# Shaping a minibinder against a bacterial PIN family protein

The target is a putative PIN family toxin from a bacterial toxin-antitoxin system, or possibly one domain of it.

Target sequence: MAKIVIDANVLISAAYGGVPLDAVSRAFSTGEVFLSPSVIEEIDATIRRLSSKIGEEKTGYLLTLWKRFQSHCTILLPREKAAICRDPKDDAYLHLCIAARADFLVTGDKDLLAVHPGSVAVLPVGLKIVTPRRFLELPRNR

Starting design: MSKEELLEKYWKGFRFYVMFAIGGIPEEEAKKFLNMTEEELVEFLGEEKFEKFVERFKKIVER

The predicted pose of the binder on its target:
Amino acid sequence: MAKIVIDANVLISAAYGGVPLDAVSRAFSTGEVFLSPSVIEEIDATIRRLSSKIGEEKTGYLLTLWKRFQSHCTILLPREKAAICRDPKDDAYLHLCIAARADFLVTGDKDLLAVHPGSVAVLPVGLKIVTPRRFLELPRNR
Amino acid sequence: MSKEELLEKYWKGFRFYVMFAIGGIPEEEAKKFLNMTEEELVEFLGEEKFEKFVERFKKIVER
Repeated sequence: MAKIVIDANVLISAAYGGVPLDAVSRAFSTGEVFLSPSVIEEIDATIRRLSSKIGEEKTGYLLTLWKRFQSHCTILLPREKAAICRDPKDDAYLHLCIAARADFLVTGDKDLLAVHPGSVAVLPVGLKIVTPRRFLELPRNR
Repeated sequence: MSKEELLEKYWKGFRFYVMFAIGGIPEEEAKKFLNMTEEELVEFLGEEKFEKFVERFKKIVER
């Protein structure tokens, strides 16, 4: 069973359907999805920042979806705190990948996508950092 | 995989997929979704929409 980390923008985009919804649905149904307190805080903050753009009703809907998603994920406490990315907020996803020994990080963030796991000694050897579309294109062997 | 095998194996994931796909579900209704039987969910969605979601979900979880 694949071990998967998903970034905040992918989870939010899944609420609008399309490729992000398909990727999250596959990850959640066929794999194990991980969170950490830092990632939980980032996702919650990201949704709350949308309130000025999409209104309180839609924001409340997204928070409800997020709460349900969170209740079906595995929570870990990463020990690694190394600075890997330019933006410290992106490091929280990588720290979680280390703790989970993740197979996939599903993201659209260019800074995360630019990370080469083989070039960063602390990252899991087999980690693939991929877009939702690329995640869906990869073969499933289980 | 047959529809019956798919829903037996992935019932929780399927209900979450449907909840996201239809959108706009308050928390109390979302709890009901997670506890619905297949028969209750078919009654809620209508047979045609239920079958379309099963077909799409099958493609998502199979190769």

The starting design is a helical minibinder of 63 residues that finds no reliable resting place on the target. Every structure and effect here is computed, and none is measured. Each round mutates the running best binder and is compared with it.

## The first helix and its adjoining loop

Q: Is the Gly13 to Asn variant expected to keep, gain or lose binding?

A: It is likely to lose binding. Asparagine adds a polar side chain to the first helix, but neither version docks convincingly, so contacts cannot explain the loss.

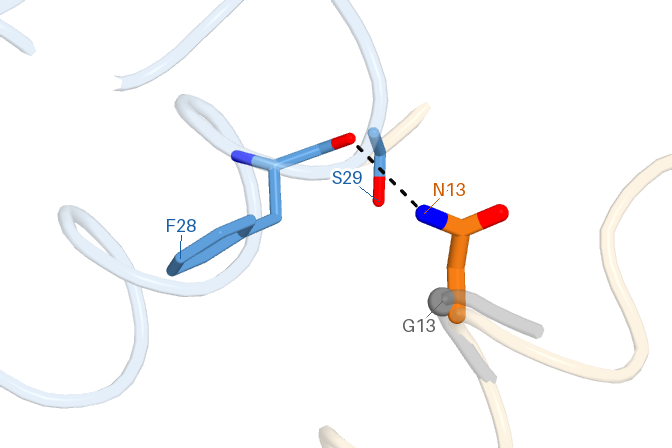
Gly13 to Asn with target Phe28 and Ser29, showing the old side chain in gray, the new in orange and target residues in blue. Throughout, dashed lines are the polar contacts of just the one model drawn; the text goes by what most predictions agree on, which may be fewer bonds.

Q: What happens to affinity when Phe20 to Tyr is introduced?

A: Predicted affinity falls. Tyrosine adds a hydroxyl to a nonpolar ring in the first helix. Such a group can be costly to bury, though the placement remains too uncertain to tell.

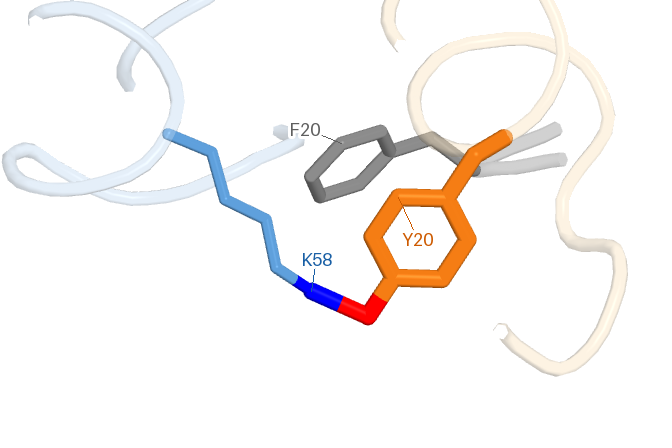
Phe20 to Tyr with target Lys58, the old binder laid onto the new pose.

Q: Could Gly13 to Pro weaken the interaction?

A: Yes, it likely does. Proline can disrupt a helix, but asparagine also loses ground here, so there may simply be little room for a side chain. The docking stays unresolved.

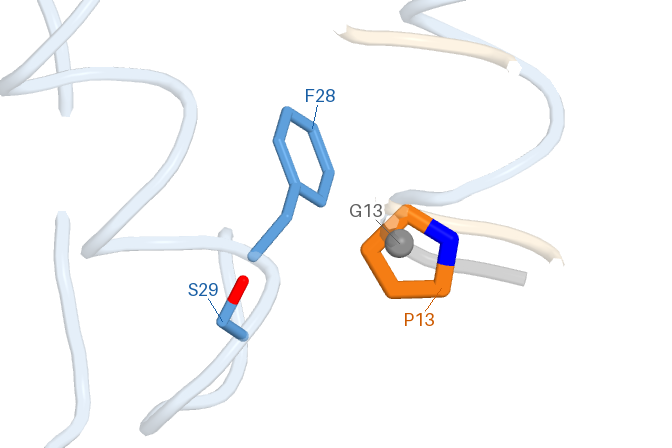
Ile-free view aside, Gly13 to Pro is drawn with target Phe28 and Ser29.

Q: Should Ile25 to Leu keep, gain or lose binding?

A: It is predicted to gain, and becomes the running best. The binder now settles into a credible position, with this loop residue grazing target Tyr61. So light a contact hardly explains the gain; leucine's different branching may suit the loop's shape.

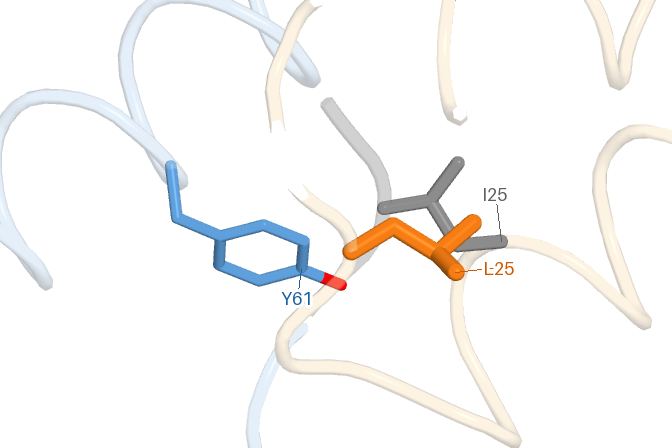
Ile25 to Leu with target Tyr61.

Q: How does affinity respond to Gly24 to Lys?

A: Predicted affinity falls sharply. The glycine brushes target Tyr61, whereas the lysine variant has no dependable placement. The loop may need glycine's small size or its backbone freedom.

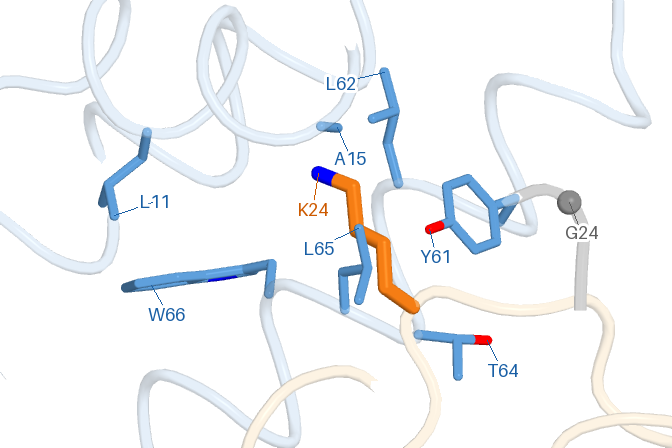
Gly24 to Lys, laid onto the earlier design's pose, with target residues including Tyr61, Thr64 and Leu65.

## The second and fourth helices

Q: Might Leu34 to Glu weaken the interaction?

A: Unlikely; it should strengthen it, and Glu34 is carried forward. Leucine in the second helix only rests against target Arg68. Glutamate keeps that contact and adds a salt bridge, a plausible source of the gain. Binder Gly23 and Arg56 also pick up hydrogen bonds to target Lys58 and Gly18, respectively.

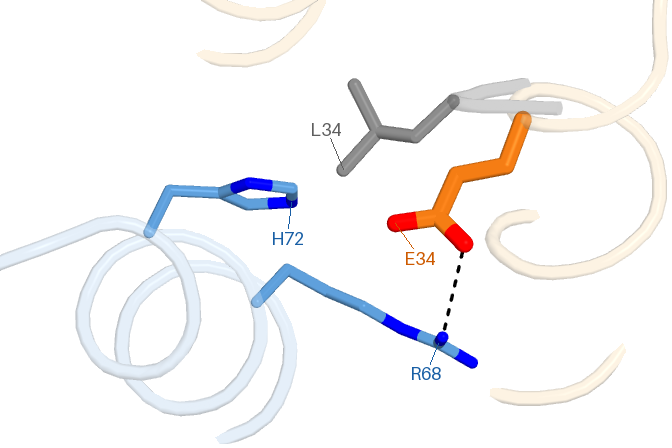
Leu34 to Glu with target Arg68 and His72.

Q: Do Ile60 to Phe and Arg63 to Met together keep, gain or lose binding?

A: They are expected to lose a great deal, and the docking becomes uncertain. Ile60, in the fourth helix, nestles against target Asp22, Ser25 and Arg26, where a ring may be too bulky. Arg63, in the tail, makes a backbone hydrogen bond with target Arg140 but lies near the similarly charged Arg26. Neither mutation can be singled out.

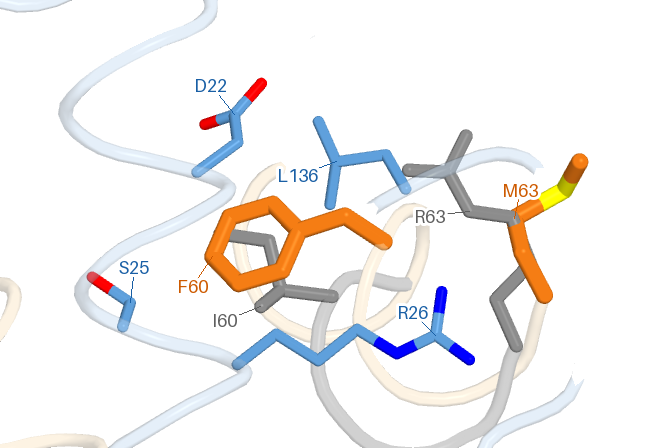
Ile60 to Phe and Arg63 to Met with target Asp22, Ser25, Arg26 and Leu136.

Q: What does Glu34 to Asp do to affinity?

A: Predicted affinity rises, giving a new running best. The shorter acid gives up packing against target Arg68 but keeps the salt bridge. Binder Met19 now meets Arg68, and Phe20 shifts from target Val24 to Leu11, so the gain may reflect a small reseating of the binder.

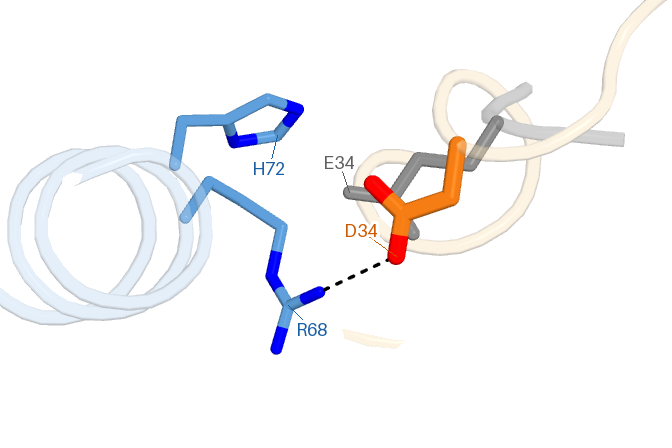
Glu34 to Asp with target Arg68 and His72, the old binder laid onto the new pose.

## Around target Tyr61, Arg68 and His72

Q: Could Gly24 to Lys combined with Ala30 to Met weaken the interaction?

A: Yes, that is the prediction. Lys24 forms a salt bridge with target Glu57 and a backbone hydrogen bond with Tyr61. Met30, in the second helix, extends alanine's contact with target Arg68 to Tyr61, Thr64 and Leu65. However, binder Phe20 leaves target Leu11. Lys24 is a suspect, having fared badly alone, but Met30 is never tested separately.

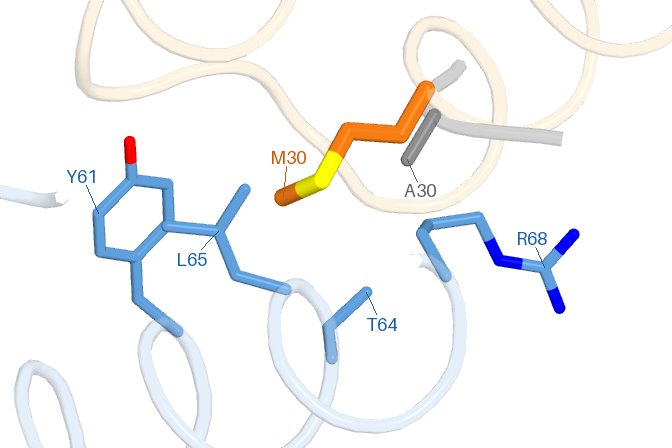
Ala30 to Met with target Tyr61, Thr64, Leu65 and Arg68.

Q: Is Lys12 to Arg likely to keep, gain or lose binding?

A: It is likely to keep it at about the same level, and the running best stands. Lysine in the first helix skims target His72, while arginine skims Phe28 as well. The charge is unchanged and the contacts are marginal, so little difference is unsurprising.

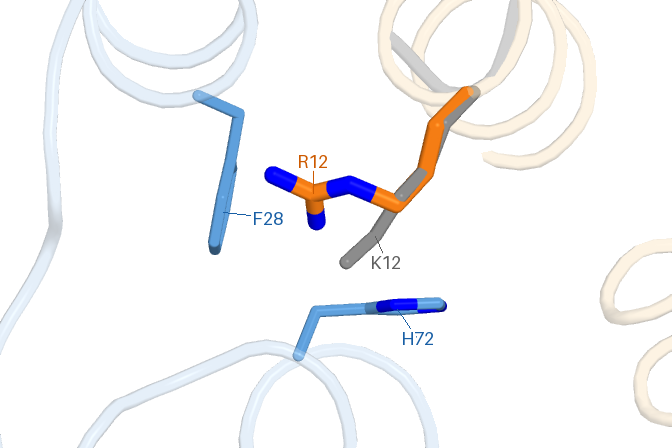
Lys12 to Arg with target Phe28 and His72.

Q: Where does affinity go with Leu25 to Phe?

A: Computed affinity drops steeply. Both side chains only graze target Tyr61 and Thr64, but binder Glu27 trades its salt bridge with target Lys67 for one with Arg68. Since leucine also outdoes isoleucine, this loop position seems sensitive to shape.

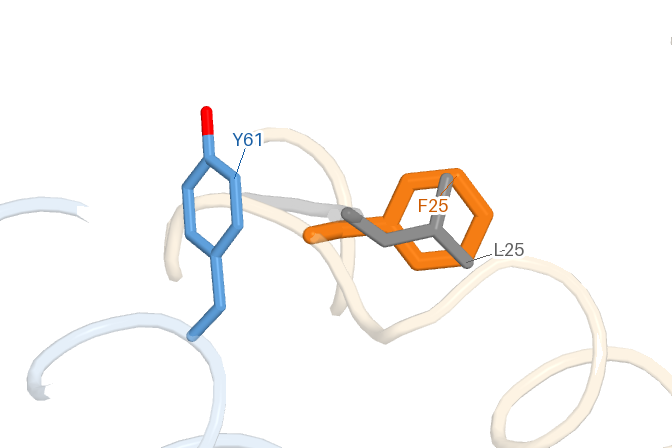
Leu25 to Phe with target Tyr61.

Q: Might Phe16 to Met weaken the interaction?

A: Yes, it probably does. Phenylalanine in the first helix lies against target Phe28, Arg68 and His72, and methionine reaches Phe69 too. The contacts do not account for the loss, though ordering a flexible chain may carry a cost.

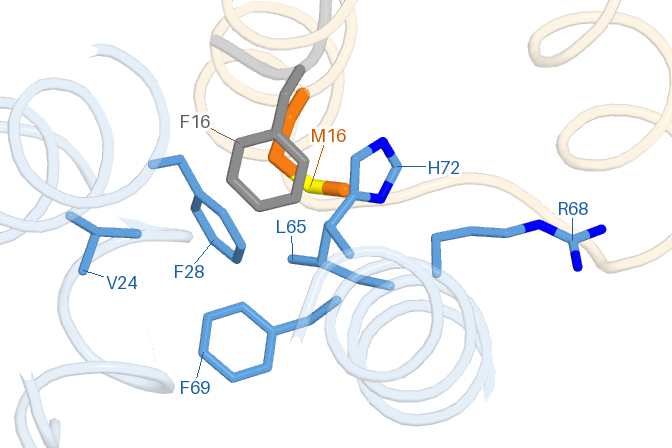
Phe16 to Met with target residues including Phe28, Arg68, Phe69 and His72.

Q: Should Glu27 to Asp keep, gain or lose binding?

A: It is predicted to lose heavily. Glutamate, early in the second helix, pairs with target Lys67. Aspartate pairs instead with Arg68, which binder Asp34 already engages. As in the Phe25 variant, losing the Lys67 bridge accompanies a large decline, suggesting that glutamate's reach matters.

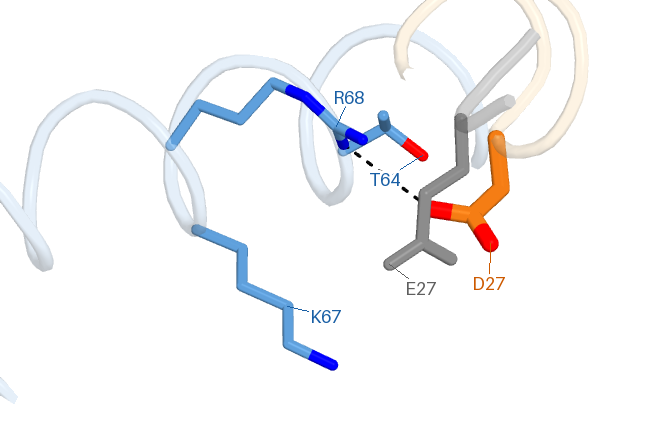
Glu27 to Asp with target Thr64, Lys67 and Arg68.

## The surface from target Ser29 to Arg68

Q: What happens to affinity with Gly13 to Pro and Asp34 to Glu together?

A: Modelled affinity falls a long way. Proline presses on target Ser29, which glycine scarcely reaches, while binder Phe57 loses Ser29 and Tyr10 loses target Thr30. Glu34 keeps the Arg68 salt bridge and adds packing. Each residue has already done worse than the one it replaces, so both may contribute.

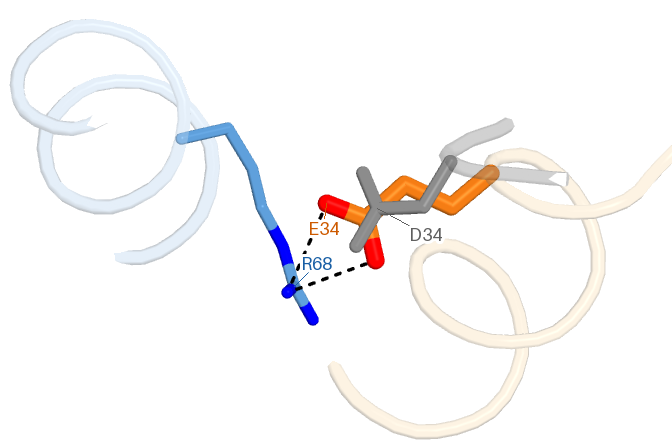
Asp34 to Glu with target Arg68, the old binder laid onto the new pose.

Q: Could Phe16 to Leu with Lys31 to Glu weaken the interaction?

A: Unlikely; the pair should strengthen it, and both are carried forward. Leu16 keeps target Phe28, Arg68 and His72 and adds Phe69, but so does the weaker Met16. In the second helix, Lys31 lies against the positive Arg68, whereas Glu31 only brushes it and may relieve repulsion. Binder Glu27 adds a bridge to Arg68, and Phe20 gains target Phe28. The credit cannot be divided between the mutations.

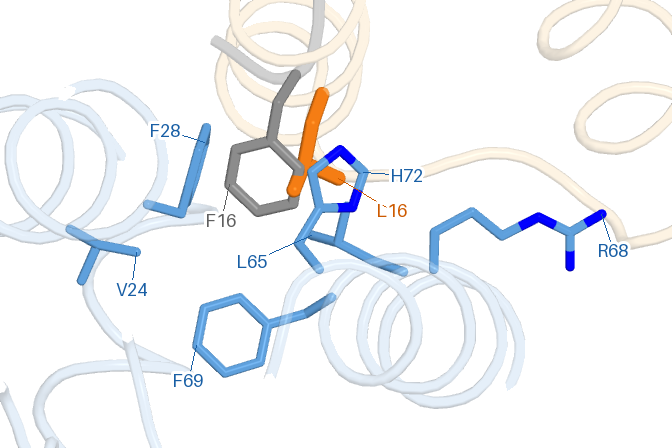
Phe16 to Leu with target residues including Phe28, Arg68, Phe69 and His72.

Q: Is Val61 to Gln expected to keep, gain or lose binding?

A: A large loss is expected. Valine in the fourth helix sits against target Thr30, with a backbone hydrogen bond to Arg140. With glutamine the binder has no clear placement, perhaps because a longer, polar chain fits this spot poorly.

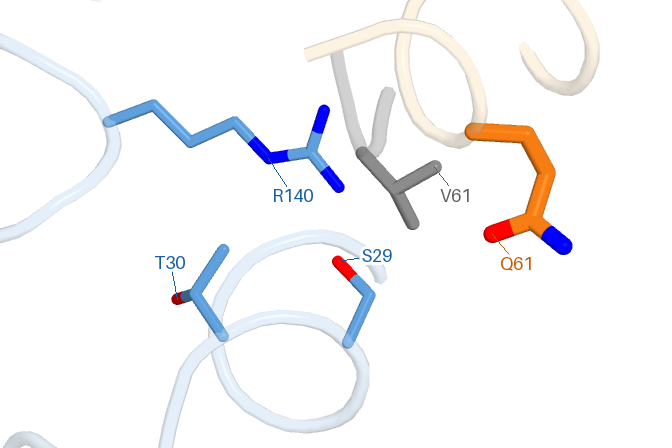
Val61 to Gln with target Ser29, Thr30 and Arg140.

## What this target wants

The best design carries Phe16 to Leu, Ile25 to Leu, Lys31 to Glu and Leu34 to Asp. It docks confidently and is predicted to bind far better than the start.

Best design: MSKEELLEKYWKGFRLYVMFAIGGLPEEEAEKFDNMTEEELVEFLGEEKFEKFVERFKKIVER

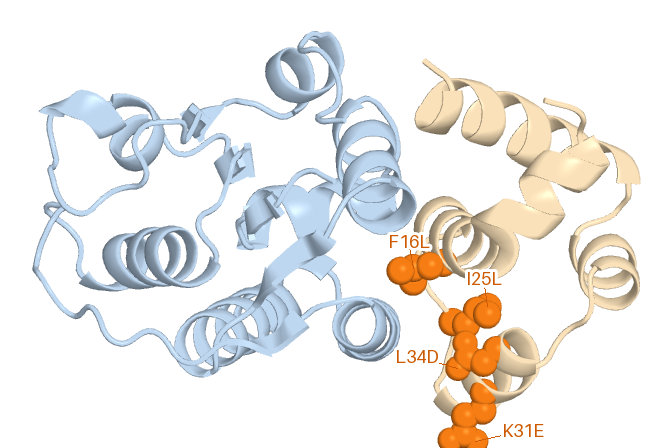
The whole final complex, with the target pale blue, the binder pale orange and the side chains that differ from the start as orange spheres.

The predictions favor nonpolar side chains on the first helix. Binder Phe20 sits among target Leu11, Ala14, Leu21, Val24, Phe28, Leu65 and Phe69, flanked by binder Leu16, Tyr17 and Met19. They also favor acids facing target Lys67 and Arg68: a long glutamate at binder position 27, a short aspartate at 34 and, at least alongside Leu16, glutamate at 31.

On the fourth helix, the models support keeping Ile60 and Val61 compact and nonpolar, next to Phe57 on target Ser29 and Arg56 paired with target Asp22. Elsewhere in the binder they prefer glycine at 13 and 24 and leucine at 25. They disfavor larger residues at those positions, methionine at 16, tyrosine at 20 and any change that costs the bridge to target Lys67. Extra contacts alone do not assure better predicted binding.